Mutating an antibody Fv against thioredoxin

The target was thioredoxin, with the sequence: MEIIILGSGCPNCRKLEENAKKAAAELKIKAKFSKITDYAKMAEYGISATPALVIDGEVVLSGTYSSAQAIKEILGDYI

The starting antibody, numbered sequentially along its heavy (H:) and light (L:) chains, was: VH: QVQLQQSGAELVRPGTSVKVSCKASGYGSTSHIMEWIKQRPGQGLEWIGVINSVNDFTNYNEKFRVKATLTADKSSSTAYMQLSSLTSDDSAVYFCARRRGFYWGQGTLVTVSA VL: DIVMTQAAPSVPVTPGESVSISCRSSKSLDSPDGETQLFWFLQRPGQSPQVLIYRVSNRHSGVPDRFSGSGSGTAFTLRISRVEAEDVGVYYCMQRHRSPGTFGSGTRLEIK

In silico complex, binder last:
């Protein structure tokens, strides 16, 4: 599973990353995390707001963060 | 197992709106990513968009951004797609599909006729 | 948008023979995690599409092992060995590598 955080390292970006890592750990998912901060690369995902969460190439959240529990529920659709 | 039951066929006039429902039932998932797909008679498949019922996040194919509005009611496990300003080009079968388990609804025929 | 091309609109087959259905993408679907988001669906007449193969080569539950998928990059193949009458229908490939997800135009399998 590939999990990408799109964003420039703002507080919401860090919180999203933390919550996504916690959610993946609780589900015992083998995930490859990466972070994209380059605006040109972010644009390839079609987002207009950061932070964004991408799971297996699909944007599932943009413009805010979510709780670890909410992300855990989302991850359940990709396992 | 999850089952997706869609609302019945619709015969509507141009310029009006229609709302198609898709109810999920069965054991398992606490999170639902619901996709919507259009199939015109005898033609291929077009992805309309996705709604994440956990947080009501939506992502649309730009072709459908003005045409379609996706919503969800988590308490009833039901997703909705509203199609606005209907024309004959909107006549199609519309499917909901859940990513988890790759389940598709039975389809809803929408016919736009003057 | 990533364009998915199925060059053959139909493929005639005699029952018991094997057939391959091709799908090409306008961009590489390779992913850094090695899990290419390429899917195969079958739509039988009058029915909803059903998934056969997920992530290139994984058979969905209940799909016979005579269905197999392969490929990488921009070129993918669905192989059906020992074709049966119930295999008739339209086969679609789909990518979920980048939004919007896109489908091939379909390849109809016909018994000749």
């Amino acid at each position: 599973m590939e999990i990408i955080i799109l964003g420039s390292g703002c507080p919401n970006c860090r919180k999203l990353e933390e919550n996504a890592k916690k959610a993946a750990a609780e589900l015992k998912i083998k995930a490859k995390f990466s972070k994209i901060t380059d605006y040109a690369k972010m644009a390839e995902y079609g987002i207009s707001a950061t932070p964004a969460l991408v799971i297996d190439g699909e944007v599932v959240l943009s413009g805010t963060y979510s709780s670890a529990q909410a992300i855990k529920e989302i991850l359940g659709d990709y396992i | 197992q999850v089952q997706l039951q869609q609302s019945g066929a619709e015969l509507v006039r141009p310029g009006t709106s229609v709302k198609v429902s898709c109810k999920a039932s069965g054991y398992g998932s606490t999170s639902h990513i619901m996709e919507w797909i259009k199939q015109r008679p005898g033609q291929g498949l077009e992805w309309i968009g996705v709604i994440n019922s956990v947080n009501d996040f939506t992502n649309y194919n730009e072709k459908f951004r003005v045409k379609a509005t996706l919503t969800a009611d988590k308490s009833s496990s039901t997703a909705y797609m509203q199609l606005s300003s209907l024309t004959s080009d909107d006549s199609a079968v519309y499917f909901c599909a859940r990513r988890r388990g790759f389940y598709w609804g039975q389809g809803t025929l929408v016919t736009v006729s003057a | 948008d990533i364009v998915m091309t199925q060059a053959a609109p139909s493929v005639p087959v005699t029952p018991g023979e094997s057939v391959s259905i091709s799908c090409r993408s306008s961009k590489s679907l390779d992913s850094p995690d090695g899990e290419t988001q390429l899917f195969w669906f079958l739509q039988r007449p009058g029915q909803s599409p059903q998934v056969l193969i997920y992530r290139v080569s994984n058979r969905h539950s209940g799909v016979p092992d005579r269905f197999s998928g392969s490929g990488s990059g921009t070129a993918f193949t669905l192989r059906i060995s020992r074709v049966e009458a119930e295999d008739v229908g339209v086969y679609y490939c789909m990518q979920r590598h980048r939004s919007p997800g896109t489908f091939g135009s379909g390849t109809r399998l016909e018994i000749k």

All structures and binding effects described here were predicted by computation, and none was measured.

The first mutant, L:Pro32→Ser in CDR-L1, increased predicted affinity. Proline had made no steady contact, whereas serine hydrogen-bonded through its backbone to the target's Glu2 and Lys32, made a further bond to Glu2 and packed against Lys32. Serine offers a backbone NH and a hydroxyl, both absent from proline, which probably helped the loop engage these strand residues. L:Asp33 also gained a bond to the Met1 backbone, although H:Ser31 lost hold of Glu73. This mutant became the parent, the design on which subsequent mutations were made.

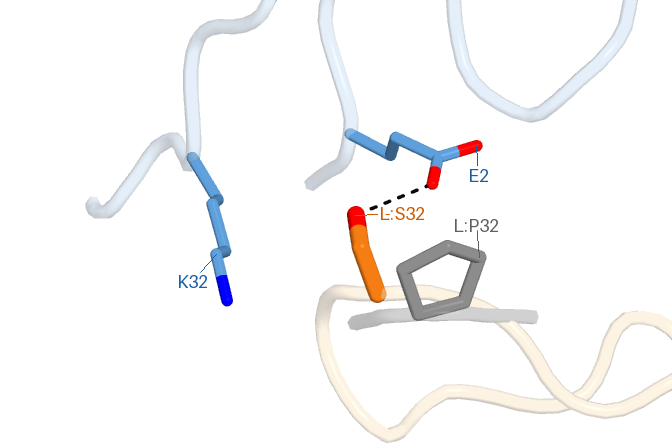
L:Pro32→Ser beside Glu2 and Lys32, with the old side chain gray, the new one orange and target residues blue. Dashes in these pictures mark polar contacts in a single prediction; the text follows the consensus of the predictions, so the two can differ.

L:Ser99→Gly in CDR-L3 left predicted affinity essentially unchanged. Serine had only grazed the target's Gly57, and glycine made no lasting contact, so there was apparently little to lose. The parent was retained.

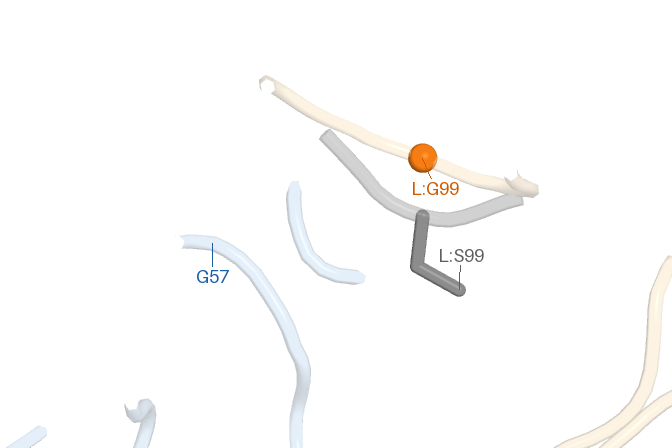
L:Ser99→Gly near the target's Gly57.

With L:Arg98→Val, in the same loop, predicted affinity decreased. Arginine had packed against Tyr45 on a target helix and hydrogen-bonded to it, while valine merely brushed Gly57. A short, nonpolar side chain presumably lacked the reach and the bonding groups to hold the tyrosine. Arginine stayed.

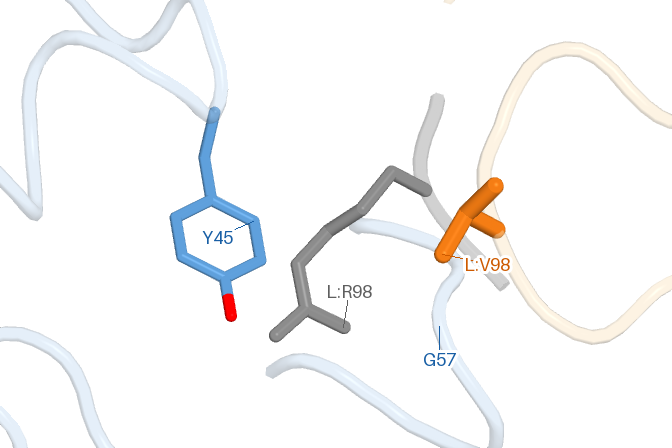
L:Arg98→Val with the target's Tyr45 and Gly57.

H:Glu35→Ala in CDR-H1 also lowered predicted affinity. Glutamate had sat close to the like-charged Glu58 of the target, and alanine removed that potential repulsion without making a contact of its own. H:Arg99 gained a salt bridge to Glu58 and packing on Tyr78, while H:Arg100 traded its Asp56 salt bridge and Tyr78 packing for contact with Asp77. These mixed changes did not clearly explain the decrease, and the mutation was dropped.

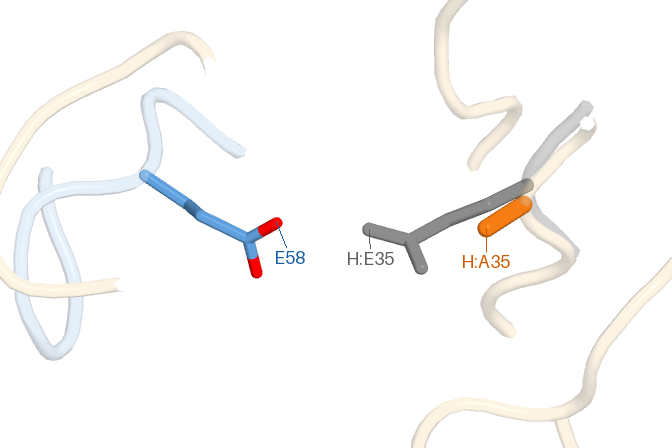
H:Glu35→Ala near the target's Glu58.

Predicted affinity fell sharply with H:Phe57→Ala in CDR-H2. The phenyl ring had lain across Val59, Val60, Leu61 and Ser62, a largely nonpolar stretch of target strand. Alanine barely reached the last three. Losing this broad packing surface was the likely cause, and a new contact between H:Ile33 and Val60 did not make up for it. Phenylalanine was kept.

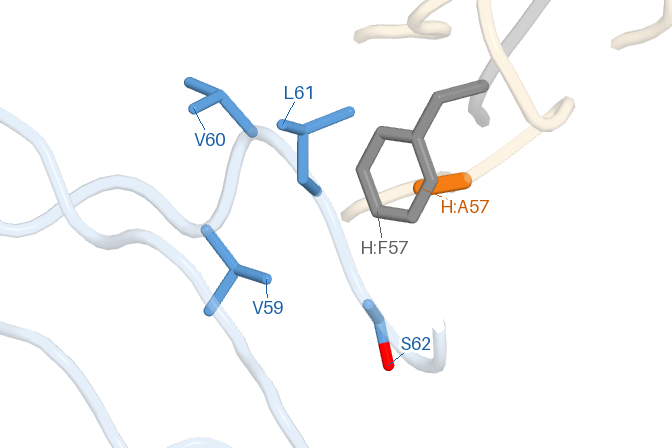
H:Phe57→Ala against the target strand from Val59 to Ser62.

H:Ile33→Thr in CDR-H1 raised predicted affinity. Isoleucine had packed on the target's helical Asp77 and Tyr78 and bonded to Asp77 through its backbone. Threonine gave up Tyr78 but kept both Asp77 contacts and added another hydrogen bond there. Its hydroxyl plausibly suited the carboxylate better than a purely hydrocarbon side chain had. Nearby, H:Arg99 took up packing on Tyr78, and H:Arg100 left Asp56 and Tyr78 for Asp77. This double mutant became the parent.

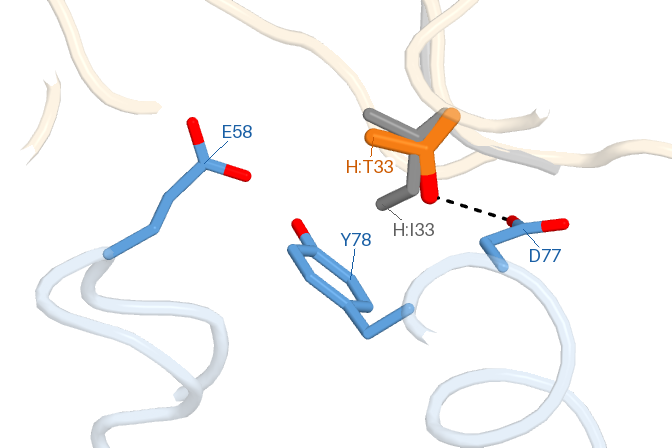
H:Ile33→Thr with the target's Glu58, Asp77 and Tyr78.

L:Asp33→Glu in CDR-L1 brought a decrease in predicted affinity. Aspartate had packed on the target's Met1 and Glu2 and hydrogen-bonded to their backbone, despite lying near the like-charged Asp56. Glutamate packed on Glu2 and Ser34 but made neither bond, and L:Ser32 lost its backbone bond to Glu2. With the charge unchanged, the extra methylene probably upset the local bonding geometry. The parent stood.

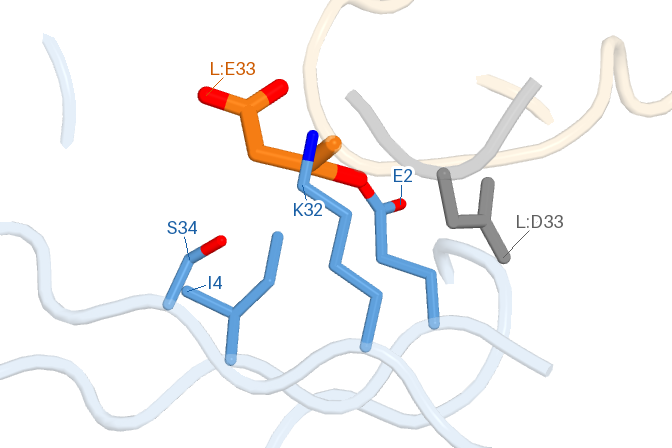
L:Asp33→Glu near the target's Glu2, Ile4, Lys32 and Ser34, with the old binder laid onto the new pose.

The CDR-H3 mutation H:Arg99→Gln reduced predicted affinity and was not adopted. Both side chains packed on Tyr78, so the direct contacts offered no explanation. One possibility was that a positive charge was useful near the target's acidic Asp56, Glu58 and Asp77, even without a steady salt bridge.

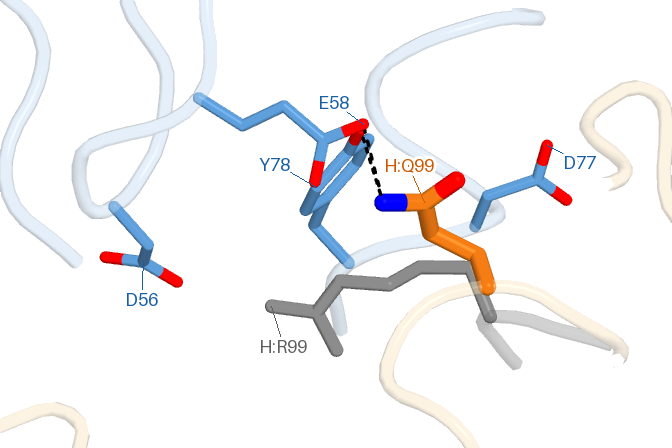
H:Arg99→Gln with the target's Asp56, Glu58, Asp77 and Tyr78.

H:Phe57→Ser caused a large decrease in predicted affinity. In place of the ring's packing from Val59 to Ser62, serine only skimmed Val60 and Leu61. The bonds from H:Ser31 to Asp77 and from L:Arg98 to Tyr45 disappeared too. Small and polar, serine seemed a poor cover for this nonpolar patch, and it was discarded.

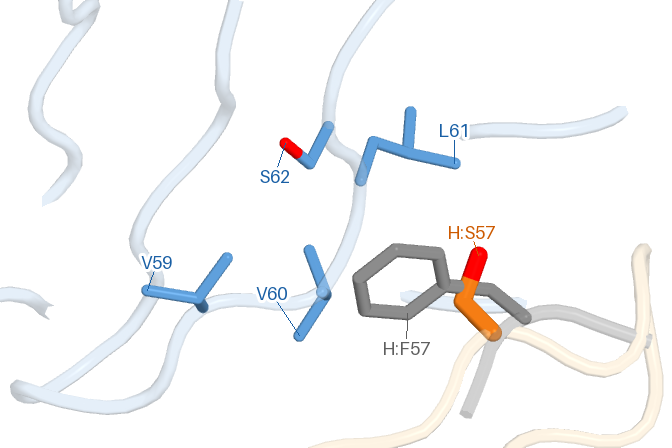
H:Phe57→Ser beside the target's Val59, Val60, Leu61 and Ser62.

For H:Phe57→Leu, predicted affinity again dropped steeply. Leucine still packed on Val59, Val60 and Leu61, missing only Ser62, and H:Arg99 gained a salt bridge to Glu58. Hydrophobicity alone therefore appeared insufficient, and the flat shape of the ring probably mattered. The parent was unchanged.

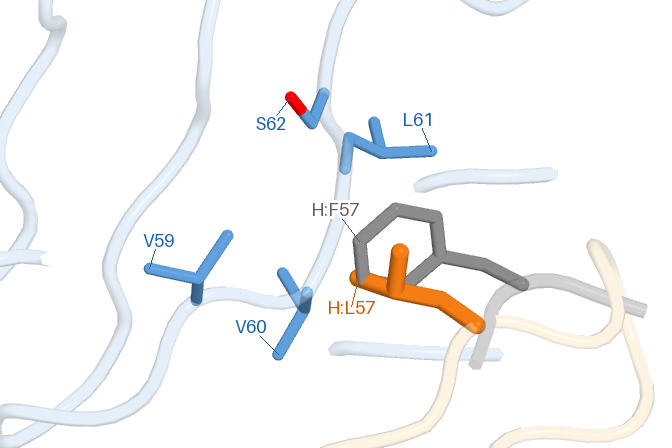
H:Phe57→Leu on the target strand from Val59 to Ser62.

L:Arg96→Tyr in CDR-L3 decreased predicted affinity. Arginine had made only glancing contact with the target's loop residues Asp56 and Gly57. Tyrosine packed on Glu58 and hydrogen-bonded to it, while H:Arg99 gained a Glu58 salt bridge and a bond to the Asp56 backbone. The added contacts did not account for the result, but removing a positive charge beside acidic residues may have outweighed them. Arginine remained.

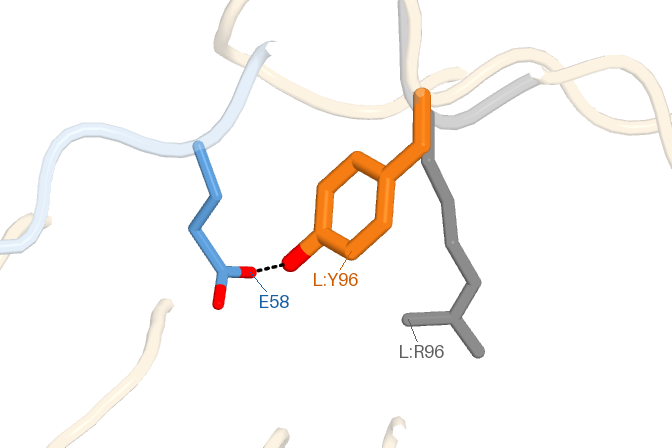
L:Arg96→Tyr beside the target's Glu58.

A large loss of predicted affinity followed H:Phe57→Trp. Tryptophan preserved the packing from Val59 to Ser62 and added a bond to the Ser62 backbone. Elsewhere, H:Arg98 gained a salt bridge to Asp77, but hydrogen bonds were lost from H:His32 to Asp77, L:Ser32 to Lys32 and L:Arg98 to Tyr45. The larger ring may have shifted the antibody on the target. Taken with alanine, serine and leucine, this suggested a site sensitive to both size and shape, and phenylalanine stayed.

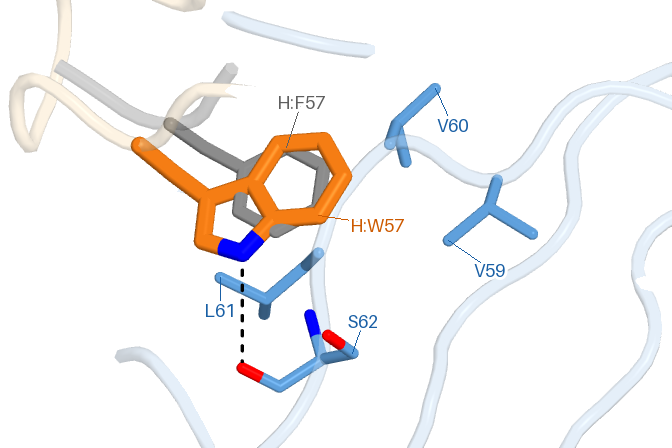
H:Phe57→Trp against the target's Val59, Val60, Leu61 and Ser62.

Predicted affinity decreased with the charge reversal L:Asp33→Lys. Lysine removed the like-charge pairing with Asp56 and packed on Glu2 and Lys32, but it lacked aspartate's bonds to the Met1 and Glu2 backbone. L:Ser31 gained a bond to Glu2 as L:Ser32 lost one to Lys32. The backbone bonds were apparently worth more than the relief of repulsion, and the mutant was set aside.

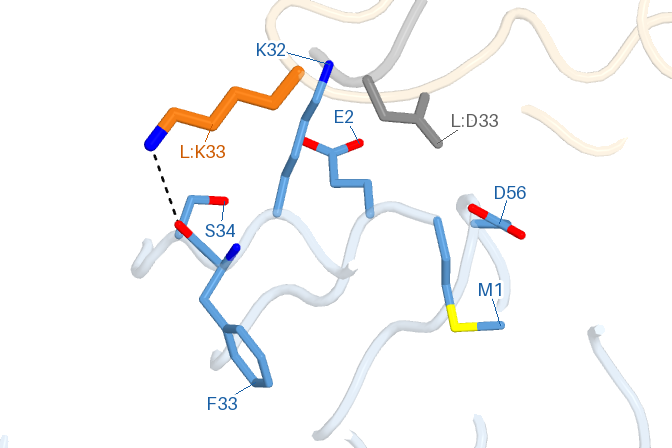
L:Asp33→Lys among the target's Met1, Glu2, Lys32, Phe33, Ser34 and Asp56.

L:Asp33→Trp made little difference to predicted affinity. Tryptophan packed on Lys32, while aspartate's contacts and the hydrogen bonds of L:Ser32 were lost. At the same time, H:Arg99 and L:Arg96 both formed salt bridges to Glu58. Such gains, absent with glutamate or lysine at this position, may have offset the losses. The parent kept its aspartate.

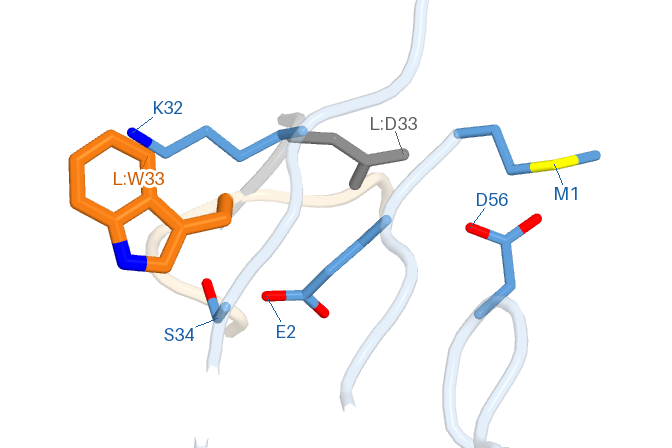
L:Asp33→Trp with the target's Met1, Glu2, Lys32, Ser34 and Asp56.

L:Ser99→Gln in CDR-L3 produced an increase in predicted affinity. Where serine had scarcely touched Gly57, glutamine packed on Glu58 and hydrogen-bonded to the Val59 backbone. H:Arg99 and L:Arg96 also formed salt bridges to Glu58, with H:Arg99 packing against it. Since glycine here had changed little, the benefit probably came from a longer polar side chain reaching the strand, together with the arginine contacts that accompanied it. This triple mutant became the parent.

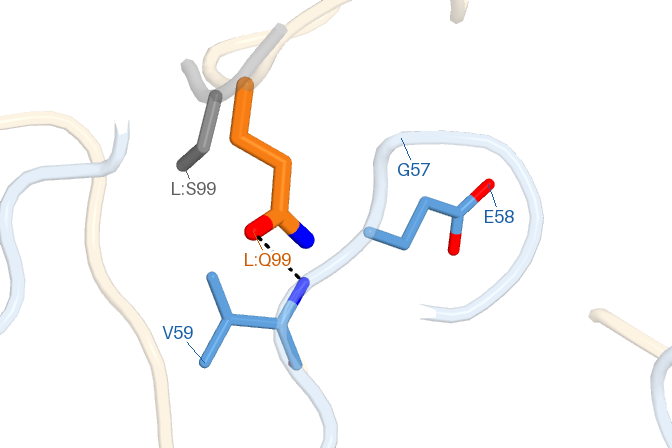
L:Ser99→Gln with the target's Gly57, Glu58 and Val59.

On this parent, L:Arg96→Tyr decreased predicted affinity greatly. Tyrosine again packed on Glu58 and hydrogen-bonded to it, but now it replaced a salt bridge. H:Arg99 also lost its packing on Glu58. New contacts from H:Val50 and L:Gln99 to Glu58, and from H:Arg100 to the Asp77 backbone, did not compensate. The same mutation probably cost more this time because the arginine had acquired a charged partner, and it was rejected.

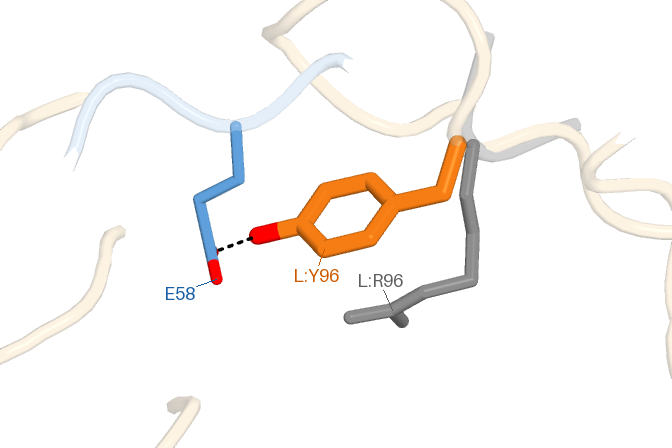
L:Arg96→Tyr in the L:Gln99 parent, beside the target's Glu58.

The best design overall carried L:Pro32→Ser, H:Ile33→Thr and L:Ser99→Gln. Its interface was modelled with confidence, and its predicted affinity was far higher than that of the starting antibody.

Its sequence was: VH: QVQLQQSGAELVRPGTSVKVSCKASGYGSTSHTMEWIKQRPGQGLEWIGVINSVNDFTNYNEKFRVKATLTADKSSSTAYMQLSSLTSDDSAVYFCARRRGFYWGQGTLVTVSA VL: DIVMTQAAPSVPVTPGESVSISCRSSKSLDSSDGETQLFWFLQRPGQSPQVLIYRVSNRHSGVPDRFSGSGSGTAFTLRISRVEAEDVGVYYCMQRHRQPGTFGSGTRLEIK

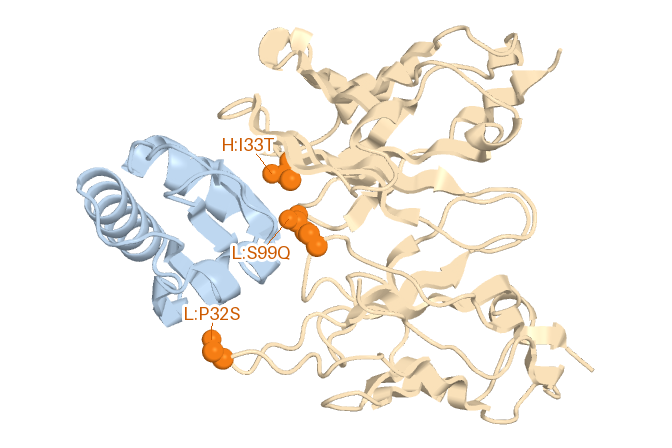
The final complex, with the target pale blue, the antibody pale orange and the side chains that differ from the start as orange spheres.

On this target, the predictions favored a closely fitted aromatic ring surrounded by polar contacts. The strand from Val59 to Ser62 called for phenylalanine at H:57, where every smaller or larger replacement tried was very costly. The acidic surface around Glu58 favored arginines at L:96 and H:99, with glutamine at L:99 reaching the Val59 backbone. Asp77 was better matched by threonine than isoleucine at H:33, and Tyr45 by arginine than valine at L:98. Near Met1, Glu2 and Lys32, short hydrogen-bonding residues did well, namely serine at L:32 and aspartate at L:33, although tryptophan was tolerated at the latter. The predictions argued against exchanging the tested arginines for neutral residues, and against removing H:Glu35 or L:Asp33 merely because a like charge lay nearby.